The target is RidA, a bacterial enamine deaminase. The site on it consists mainly of two helical stretches, one around residues 37 to 49 and the other around 76 to 84, together with neighbouring loops.

Target sequence: MTPGVFSQSVRVGDWLFIAGQDSIGLDQQTIGAGDLVMQTNVSMMHIKDIVEAAGGTLDDVVKTTVYLLEGQDRSLFASTYQRFFKTQKRSQWMPAGLTLGVEDLAPDCLVEIDAVAYLRSRR

The binder is a nanobody of 122 residues, numbered sequentially rather than by an antibody scheme.

Starting sequence: QVQLQESGGGLVQAGGSLRLSCAVSGSIFSSLFMGWYRQAPGKQREFVASILPDGDILYRDSVKGRFTISRDNAKNTVYLQMNSLKPEDTAVYYCNAISRLRGRRGDIEAYWGQGTQVTVSS

A model of the two together, with the target as the first chain:
């Protein structure tokens, strides 16, 4: 793998810092152009993959920052996003965070999400 | 490859009901993010409902309370029960799946069916 400009995540002790994730597929193409729900799902699937590769789960995510392209439906984003943290199988708090409206993101990108997880012993 | 086949569309009077089905092959069905989208003539495809592998469900606000998405893992099928149909629900309805290959980071793909027409007359 060729080193990039930044890591997808960096672990410092129990803390995992997750770089901004968007709806990029393997071929560097945006999955779900024009589709906020699909892009939110894919971005969250990437975060989930990264935290699980580090031995955690989405329950360990304590902070997110959401960058939402100007003009996108904030309510639809919020409904899609929150289900990754509020499932019927468990009660959990939402991560701390905020959603920012931004003027520009990568081509066809409607949403990008970074995250911080705290990885501690479980069970 | 994941293959999706919708069925159950048709013509119905306002206030009526239809049940759409989406048969899925070519992947582990229980691991898929499944959804329904629709496209009216001259408009962009829009989200209707989704169901996650663990059963969590999201609906577009305009269909909440009228439409019910469900999945039957034994039959590899996703359903959309549409009640209290309105003329504005008229569209081609598409089944959607989001999949990743087991053990592969970043290998996320979206798959679409061919669509089934739903027409709601006033």
């Amino acid at each position: 793998m060729t080193p990039g400009v930044f890591s997808q995540s960096v672990r410092v002790g129990d803390w995992l810092f997750i770089a901004g994730q968007d709806s990029i597929g393997l071929d560097q193409q945006t999955i779900g152009a024009g589709d906020l729900v699909m892009q939110t799902n894919v971005s969250m699937m990437h975060i989930k993959d990264i935290v699980e590769a580090a031995g955690g789960t989405l329950d360990d995510v304590v902070k997110t920052t959401v960058y939402l392209l100007e003009g996108q439906d904030r309510s639809l984003f919020a409904s899609t996003y929150q289900r990754f943290f509020k499932t019927q199988k468990r009660s959990q708090w939402m991560p701390a965070g905020l959603t920012l409206g931004v003027e520009d993101l990568a081509p066809d990108c409607l949403v990008e999400i970074d995250a911080v997880a705290y990885l501690r012993s479980r069970r | 490859q994941v293959q999706l086949q919708e069925s159950g569309g048709g013509l119905v009077q306002a206030g009526g009901s239809l049940r759409l089905s989406c048969a899925v092959s070519g992947s582990i069905f229980s691991s898929l993010f499944m959804g329904w989208y629709r496209q009216a003539p001259g408009k962009q495809r829009e989200f209707v409902a989704s169901i996650l592998p663990d059963g969590d469900i999201l609906y577009r606000d305009s269909v909440k309370g009228r439409f019910t998405i469900s999945r039957d893992n034994a039959k590899n099928t996703v359903y959309l029960q549409m009640n209290s149909l309105k003329p504005e629900d008229t569209a081609v309805y598409y089944c959607n799946a989001i999949s990743r290959l087991r053990g592969r980071r970043g290998d996320i793909e979206a798959y679409w069916g061919q669509g089934t027409q739903v027409t709601v007359s006033s």

All structures and effects on binding here are computed from a model of the interface, not measured. Each step alters the working design, the best so far, and is judged against it. Replacements are always in the binder.

Ile98, in CDR3, rests against the target's Met38, Val42 and Met45. How does Ile98→Leu alter the interaction between binder and target?

Prediction: The interaction is enhanced, and Leu98 enters the working design. It touches the same residues, so the contacts alone do not explain the gain. Leucine branches farther from the backbone and may fit this hydrophobic surface more comfortably.

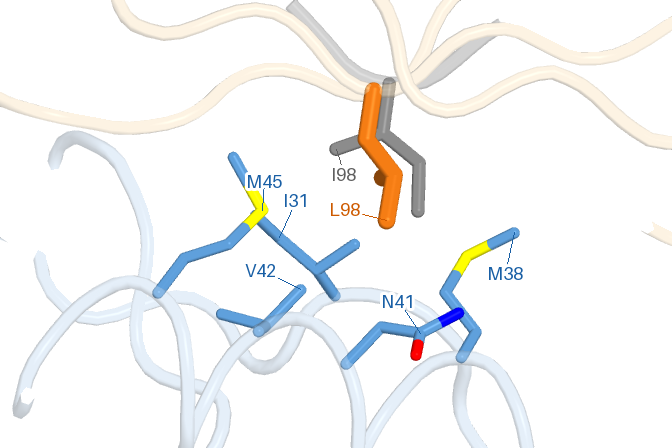
Ile98→Leu beside the target's Met38, Val42 and Met45, with the old side chain gray, the new one orange and target residues blue. These views use one predicted model apiece and draw its polar contacts as dashes; the text goes by what most predictions agree on, which may be fewer bonds.

Asp56, in CDR2, lies against the target's Arg83 and forms a salt bridge with its Lys86, while Arg104, in CDR3, has no lasting target contact. How would you characterise the impact of Asp56→Gly + Arg104→Tyr on the bound state?

Prediction: The bound state is stabilised, and both replacements are kept. Gly56 gives up the salt bridge but hydrogen-bonds to Arg83 through its backbone, perhaps aided by glycine's flexibility. Tyr104 makes no lasting contact, and the binder's Arg100 leaves the target's Met45. Neither replacement can be credited alone.

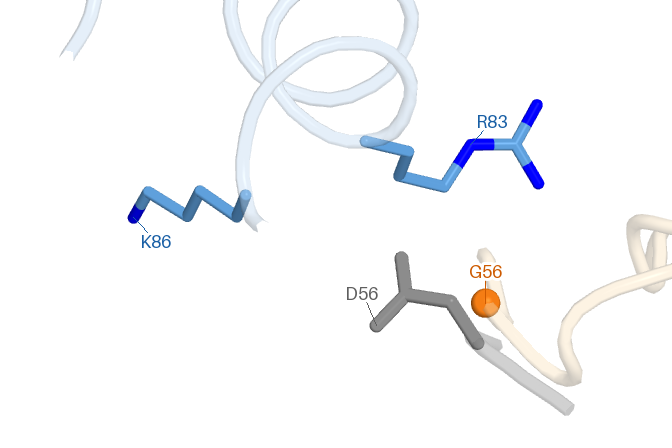
Asp56→Gly near the target's Arg83 and Lys86.

The binder's Leu98 covers the target's Met38, Val42 and Met45. What is the binding outcome of Leu98→Met?

Prediction: A large reduction, so leucine stays. Met98 reaches Asn41 but loses Val42, and the binder's Tyr104 takes over from Leu101 against the target's Leu26. An unbranched, flexible chain probably fills this space less well, despite being hydrophobic.

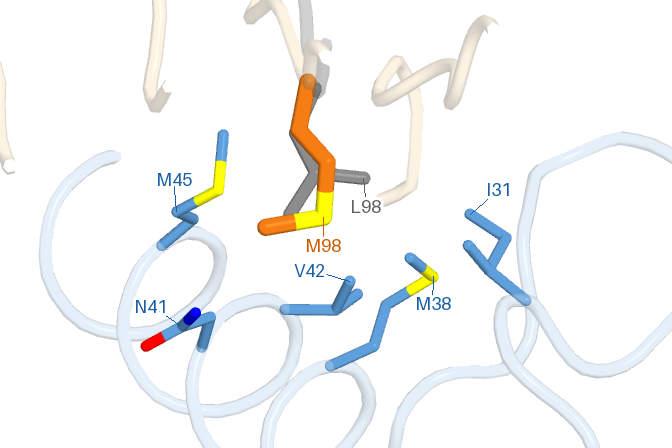
Leu98→Met among the target's Met38, Asn41, Val42 and Met45.

Asp107, in CDR3, leans on Leu26 in a target loop. Does binding get worse or better with Asp107→Gly?

Prediction: Better, most likely, and Gly107 is carried forward. It only grazes Leu26, so the benefit may come from removing a charge beside a hydrophobic side chain, or from letting CDR3 bend more freely.

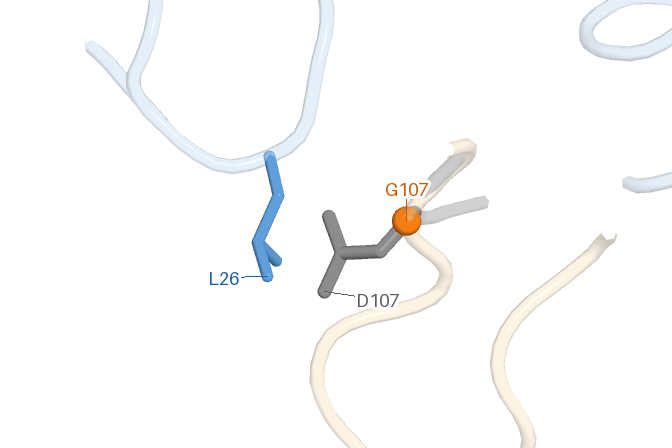
Asp107→Gly next to the target's Leu26.

Leu58, in CDR2, touches the target's Val37, Ser79, Thr80 and Arg83. Does Leu58→Thr help, hurt or make no difference?

Prediction: It hurts, and Leu58 remains. Thr58 holds only Thr80, and the binder's Ser50 loses its hydrogen bond to Arg83. The binder's Phe47 gains the target's Leu76, but its Asp61 nears the like-charged target Asp73. A polar group seems poorly suited to this spot.

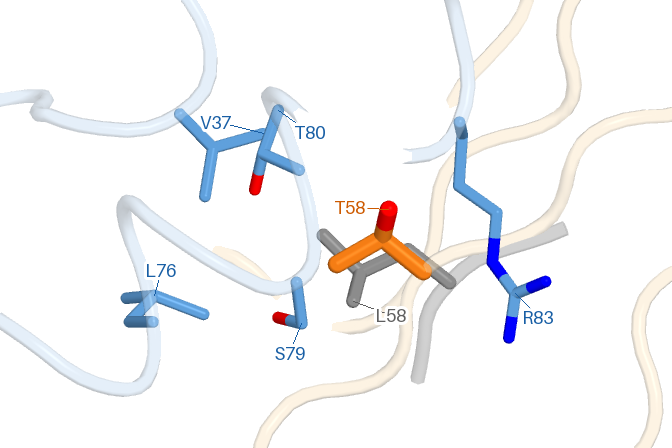
Leu58→Thr with the target's Val37, Ser79, Thr80 and Arg83.

Leu52, also in CDR2, sits against the target's Arg83 and Phe84. How does Leu52→Glu alter the interaction?

Prediction: The interaction is diminished, and the replacement is dropped. Glu52 forms a salt bridge with Arg83 but loses Phe84, and the binder's Ser50 no longer bonds to Arg83. The charge pair apparently cannot repay the lost hydrophobic contact and hydrogen bond.

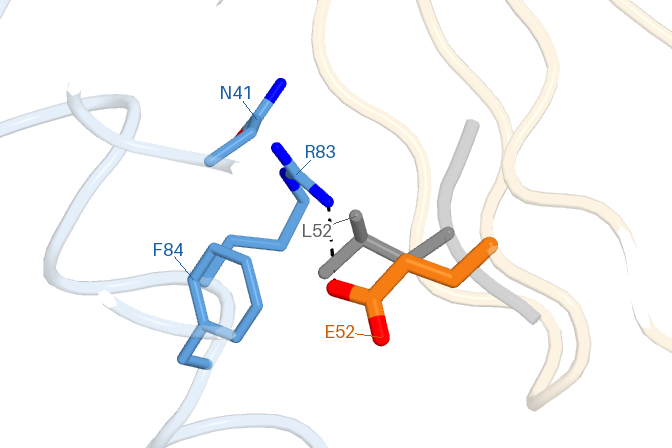
Leu52→Glu facing the target's Arg83 and Phe84.

With the binder's Leu52 still against the target's Arg83 and Phe84, what impact does Leu52→Phe have on the bound state?

Prediction: The bound state is destabilised, so leucine is retained. Phe52 keeps both partners, but the binder's Ser50 and Leu58 lose their hold on Arg83. The bulkier ring may displace that arginine, which suggests that size matters here as well as hydrophobicity.

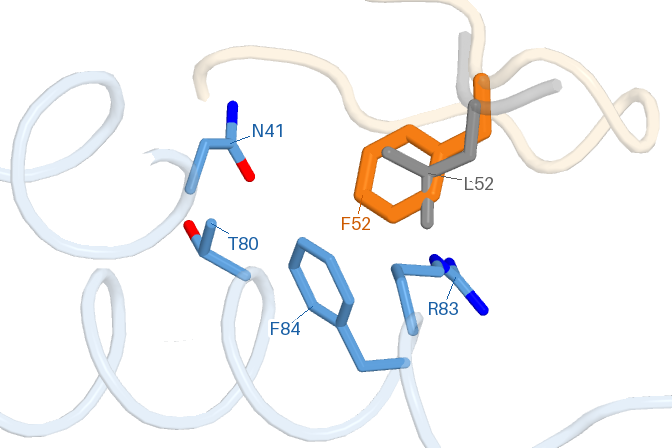
Leu52→Phe beside the target's Arg83 and Phe84.

The binder's Leu58 spans the target's Val37, Ser79, Thr80 and Arg83. What is the binding outcome of Leu58→Asn?

Prediction: A reduction, leaving the working design unchanged. Asn58 hydrogen-bonds to Ser79 and Thr80 but abandons Val37 and Arg83. Elsewhere in the binder, Phe47 gains the target's Leu76 and the Ile57 backbone bonds to Arg83, while Ser50 loses its bond to it. The new hydrogen bonds may do little more than replace bonds to water.

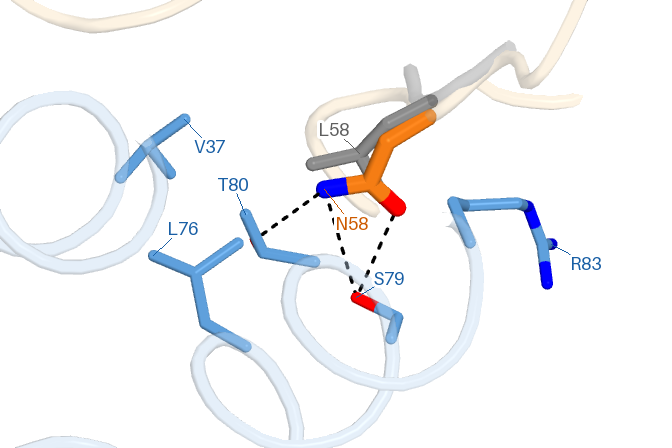
Leu58→Asn near the target's Ser79, Thr80 and Arg83.

Arg100, in CDR3, forms salt bridges with the target's Asp49 and Glu52 but lies near the like-charged Lys48. Is binding worse or better with Arg100→Pro?

Prediction: Most likely neither, and Arg100 stays for now. Pro100 trades the charged contacts for one with Met45. The salt bridges may be worth little, or their loss may be offset by the new contact and relief from Lys48.

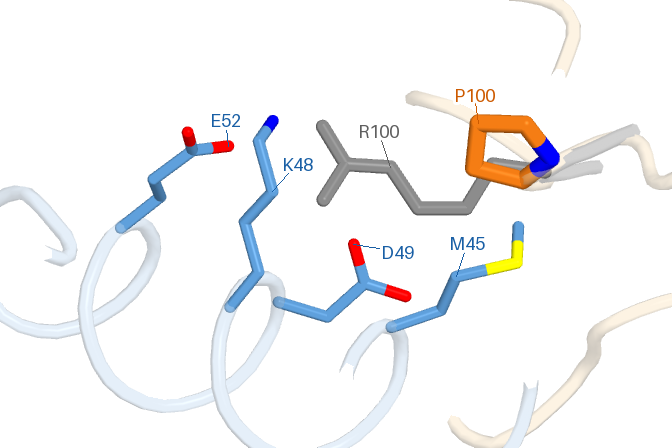
Arg100→Pro with the target's Met45, Lys48, Asp49 and Glu52.

The binder's Leu98 nestles among the target's Met38, Val42 and Met45. How would you rate Leu98→Trp: helpful, harmful or neutral?

Prediction: Very harmful, and it is discarded. The model cannot place this variant on the target with confidence, so no contacts can be read. Tryptophan is probably too large for the space.

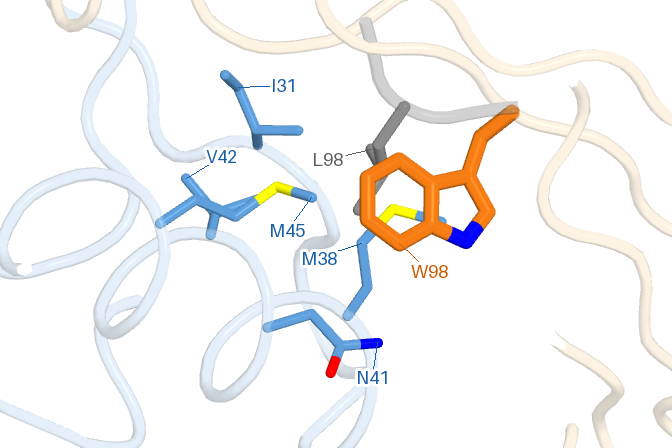
Leu98→Trp with the target's Met38, Val42 and Met45.

Gly106, in CDR3, only brushes the target's Asp49. How does Gly106→Glu alter the interaction?

Prediction: It leaves the interaction essentially unaltered and is not adopted. Glu106 touches the target's Met1 and His46, and the binder's Ile108 gains a backbone-to-backbone hydrogen bond with the target's Leu26. These additions bring no clear benefit, perhaps because they lie at the edge of the interface.

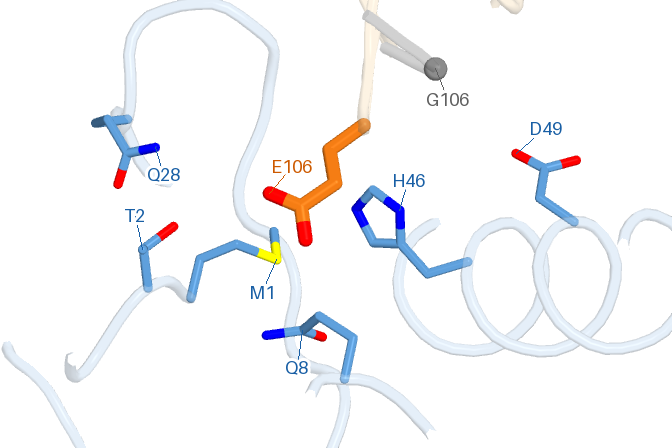
Gly106→Glu near the target's Met1, His46 and Asp49.

The target's Met38, Val42 and Met45 remain the partners of the binder's Leu98. How would you characterise the impact of Leu98→Arg on the bound state?

Prediction: The bound state is strongly destabilised, and Leu98 stays. No reliable arrangement of the complex emerges. Burying a long, charged side chain among hydrophobic ones is likely to be costly.

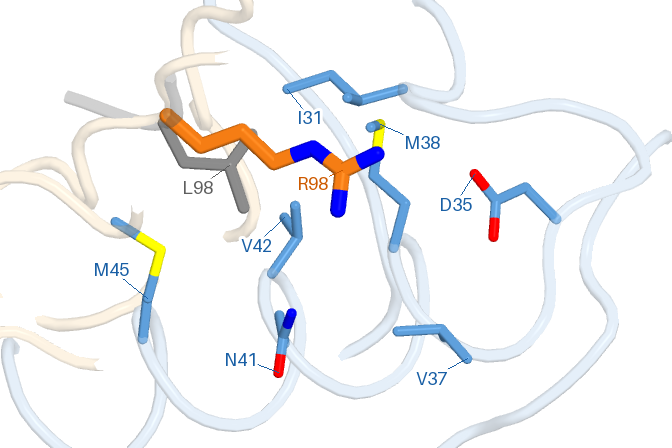
Leu98→Arg, laid onto the earlier design's pose, with the target's Met38, Val42 and Met45.

The binder's Leu58 still meets the target's Val37, Ser79, Thr80 and Arg83. What is the binding outcome of Leu58→Val?

Prediction: An improvement, and Val58 joins the working design. It releases Val37 but keeps the rest. The binder's Ser50 adds hydrogen bonds to the target's Asn41 and, through backbone, to Arg83, and the Gly56 backbone bond to Arg83 reappears. A smaller nonpolar residue may let CDR2 settle closer. Threonine has nearly the same shape yet fares worse, which points to its hydroxyl as the problem.

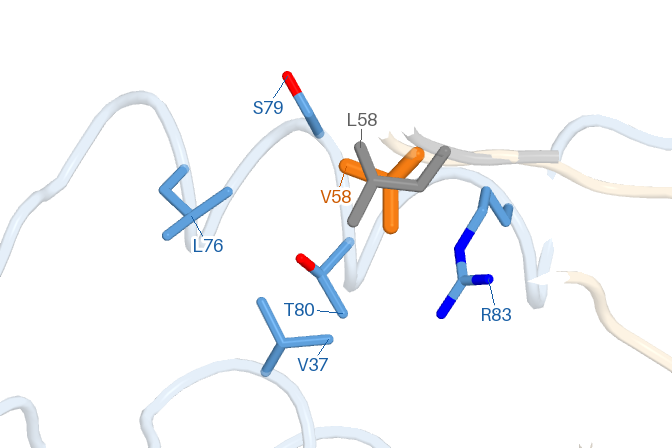
Leu58→Val with the target's Val37, Ser79, Thr80 and Arg83.

In CDR2, Ser50 hydrogen-bonds to the target's Asn41 and Arg83, the Gly56 backbone bonds to Arg83, and Tyr59 skims the target's Leu76. In CDR3, Ser99 lightly touches the target's Met45. Does binding get worse or better with Ser50→Ala + Gly56→Ser + Tyr59→Val + Ser99→Asp?

Prediction: Much worse, most likely, and none is kept. Ala50 and Val59 have no lasting contacts, Ser56 touches Arg83 without the hydrogen bond, and Asp99 stays marginal. The binder's Val58 loses Ser79 and Arg83, although its Ile57 backbone bonds to Arg83 and its Asn96 reaches the target's Met38. Disruption around Arg83 is a plausible cause, but no single replacement can be blamed.

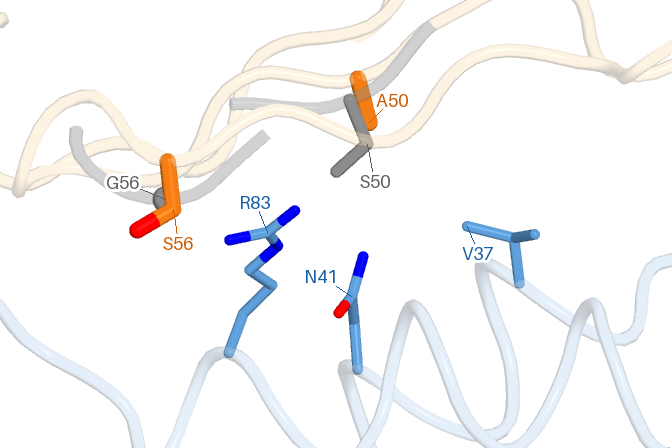
Ser50→Ala + Gly56→Ser near the target's Val37, Asn41 and Arg83.

The binder's Leu98 lies against the target's Met38, Val42 and Met45. Does Leu98→Asp help, hurt or make no difference?

Prediction: It hurts greatly and is rejected, with the binder's placement left uncertain. Aspartate is close to leucine in size, so the likely cost is stripping water from a charge that has no partner on this hydrophobic patch.

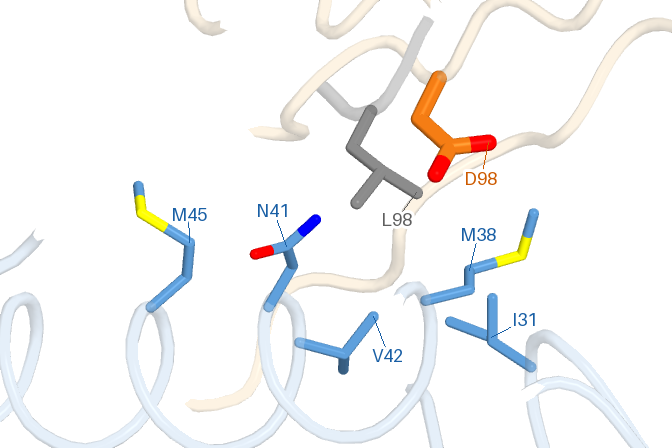
Leu98→Asp with the target's Met38, Val42 and Met45.

Phe33, in CDR1, contacts the target's Asn41, Met45 and Phe84. In CDR3, Ser99 grazes the target's Met45, Arg100 pairs with its Asp49 and Glu52, and Gly106 brushes its His46 and Asp49. How does Phe33→Ile + Ser99→Ala + Arg100→Pro + Gly106→Pro alter the interaction?

Prediction: The interaction is enhanced, and all four are carried forward. Ile33 keeps the same partners, Ala99 and Pro100 touch the target only lightly, Pro106 has no lasting contact, and the binder's Leu98 gains Asn41. A smaller residue at 33 may allow a closer fit, and prolines may stiffen CDR3. The credit cannot be divided, though Arg100→Pro alone is neutral in the earlier design.

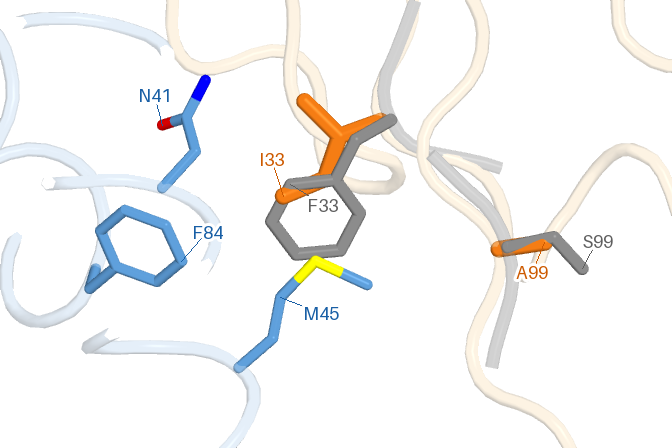
Phe33→Ile + Ser99→Ala with the target's Asn41, Met45 and Phe84.

Gly55, in CDR2, has no persistent target contact. What impact does Gly55→Ser have on the bound state?

Prediction: The bound state is about the same, and Gly55 stays. Ser55 also stays clear of the target, which probably explains the indifference, although the binder's Arg105 now touches the target's Leu26.

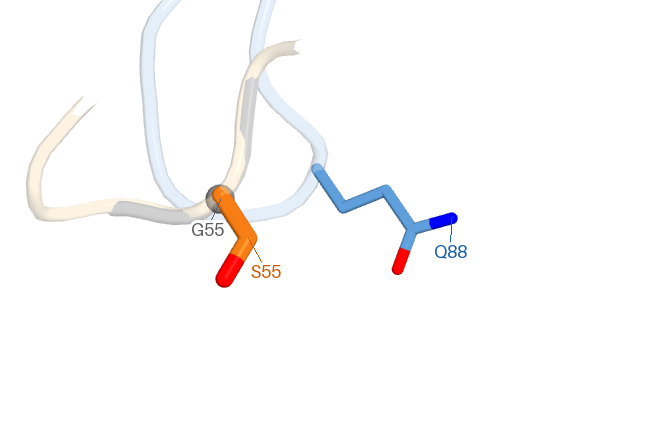
Gly55→Ser near the target's Gln88.

The best design overall carries Phe33→Ile + Asp56→Gly + Leu58→Val + Ile98→Leu + Ser99→Ala + Arg100→Pro + Arg104→Tyr + Gly106→Pro + Asp107→Gly. It is predicted to bind far better than the starting nanobody, with a confidently modelled interface.

Final sequence: QVQLQESGGGLVQAGGSLRLSCAVSGSIFSSLIMGWYRQAPGKQREFVASILPDGGIVYRDSVKGRFTISRDNAKNTVYLQMNSLKPEDTAVYYCNALAPLRGYRPGIEAYWGQGTQVTVSS

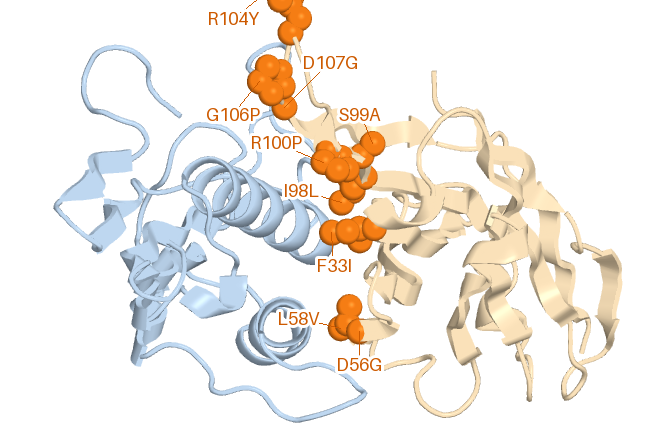
The final complex, with the target pale blue, the binder pale orange and side chains that differ from the start as orange spheres.

The predictions favour a closely fitted, largely aliphatic surface over the target's Met38, Val42 and Met45. Binder position 98 is the most sensitive one tested: leucine does best, isoleucine less well, and methionine, tryptophan and charged residues far worse. Ile33 and Ile108 flank it, while the framework's Tyr37, Phe47 and Trp112 cover the target's Asp35, Val37 and Met38, though those three and Ile108 are never varied.

Around the target's Arg83, the predictions favour leucine at binder position 52 and a small nonpolar valine at 58, with Ser50 and the Gly56 backbone supplying hydrogen bonds. Beside the target's Leu26, glycine is preferred to aspartate at binder position 107, while positions 55, 100 and 106 tolerate the changes tried. The things to avoid are charge or extra bulk at 52 and 98, polar side chains at 58, and new salt bridges or hydrogen bonds that cost hydrophobic contact or Ser50's bond to Arg83.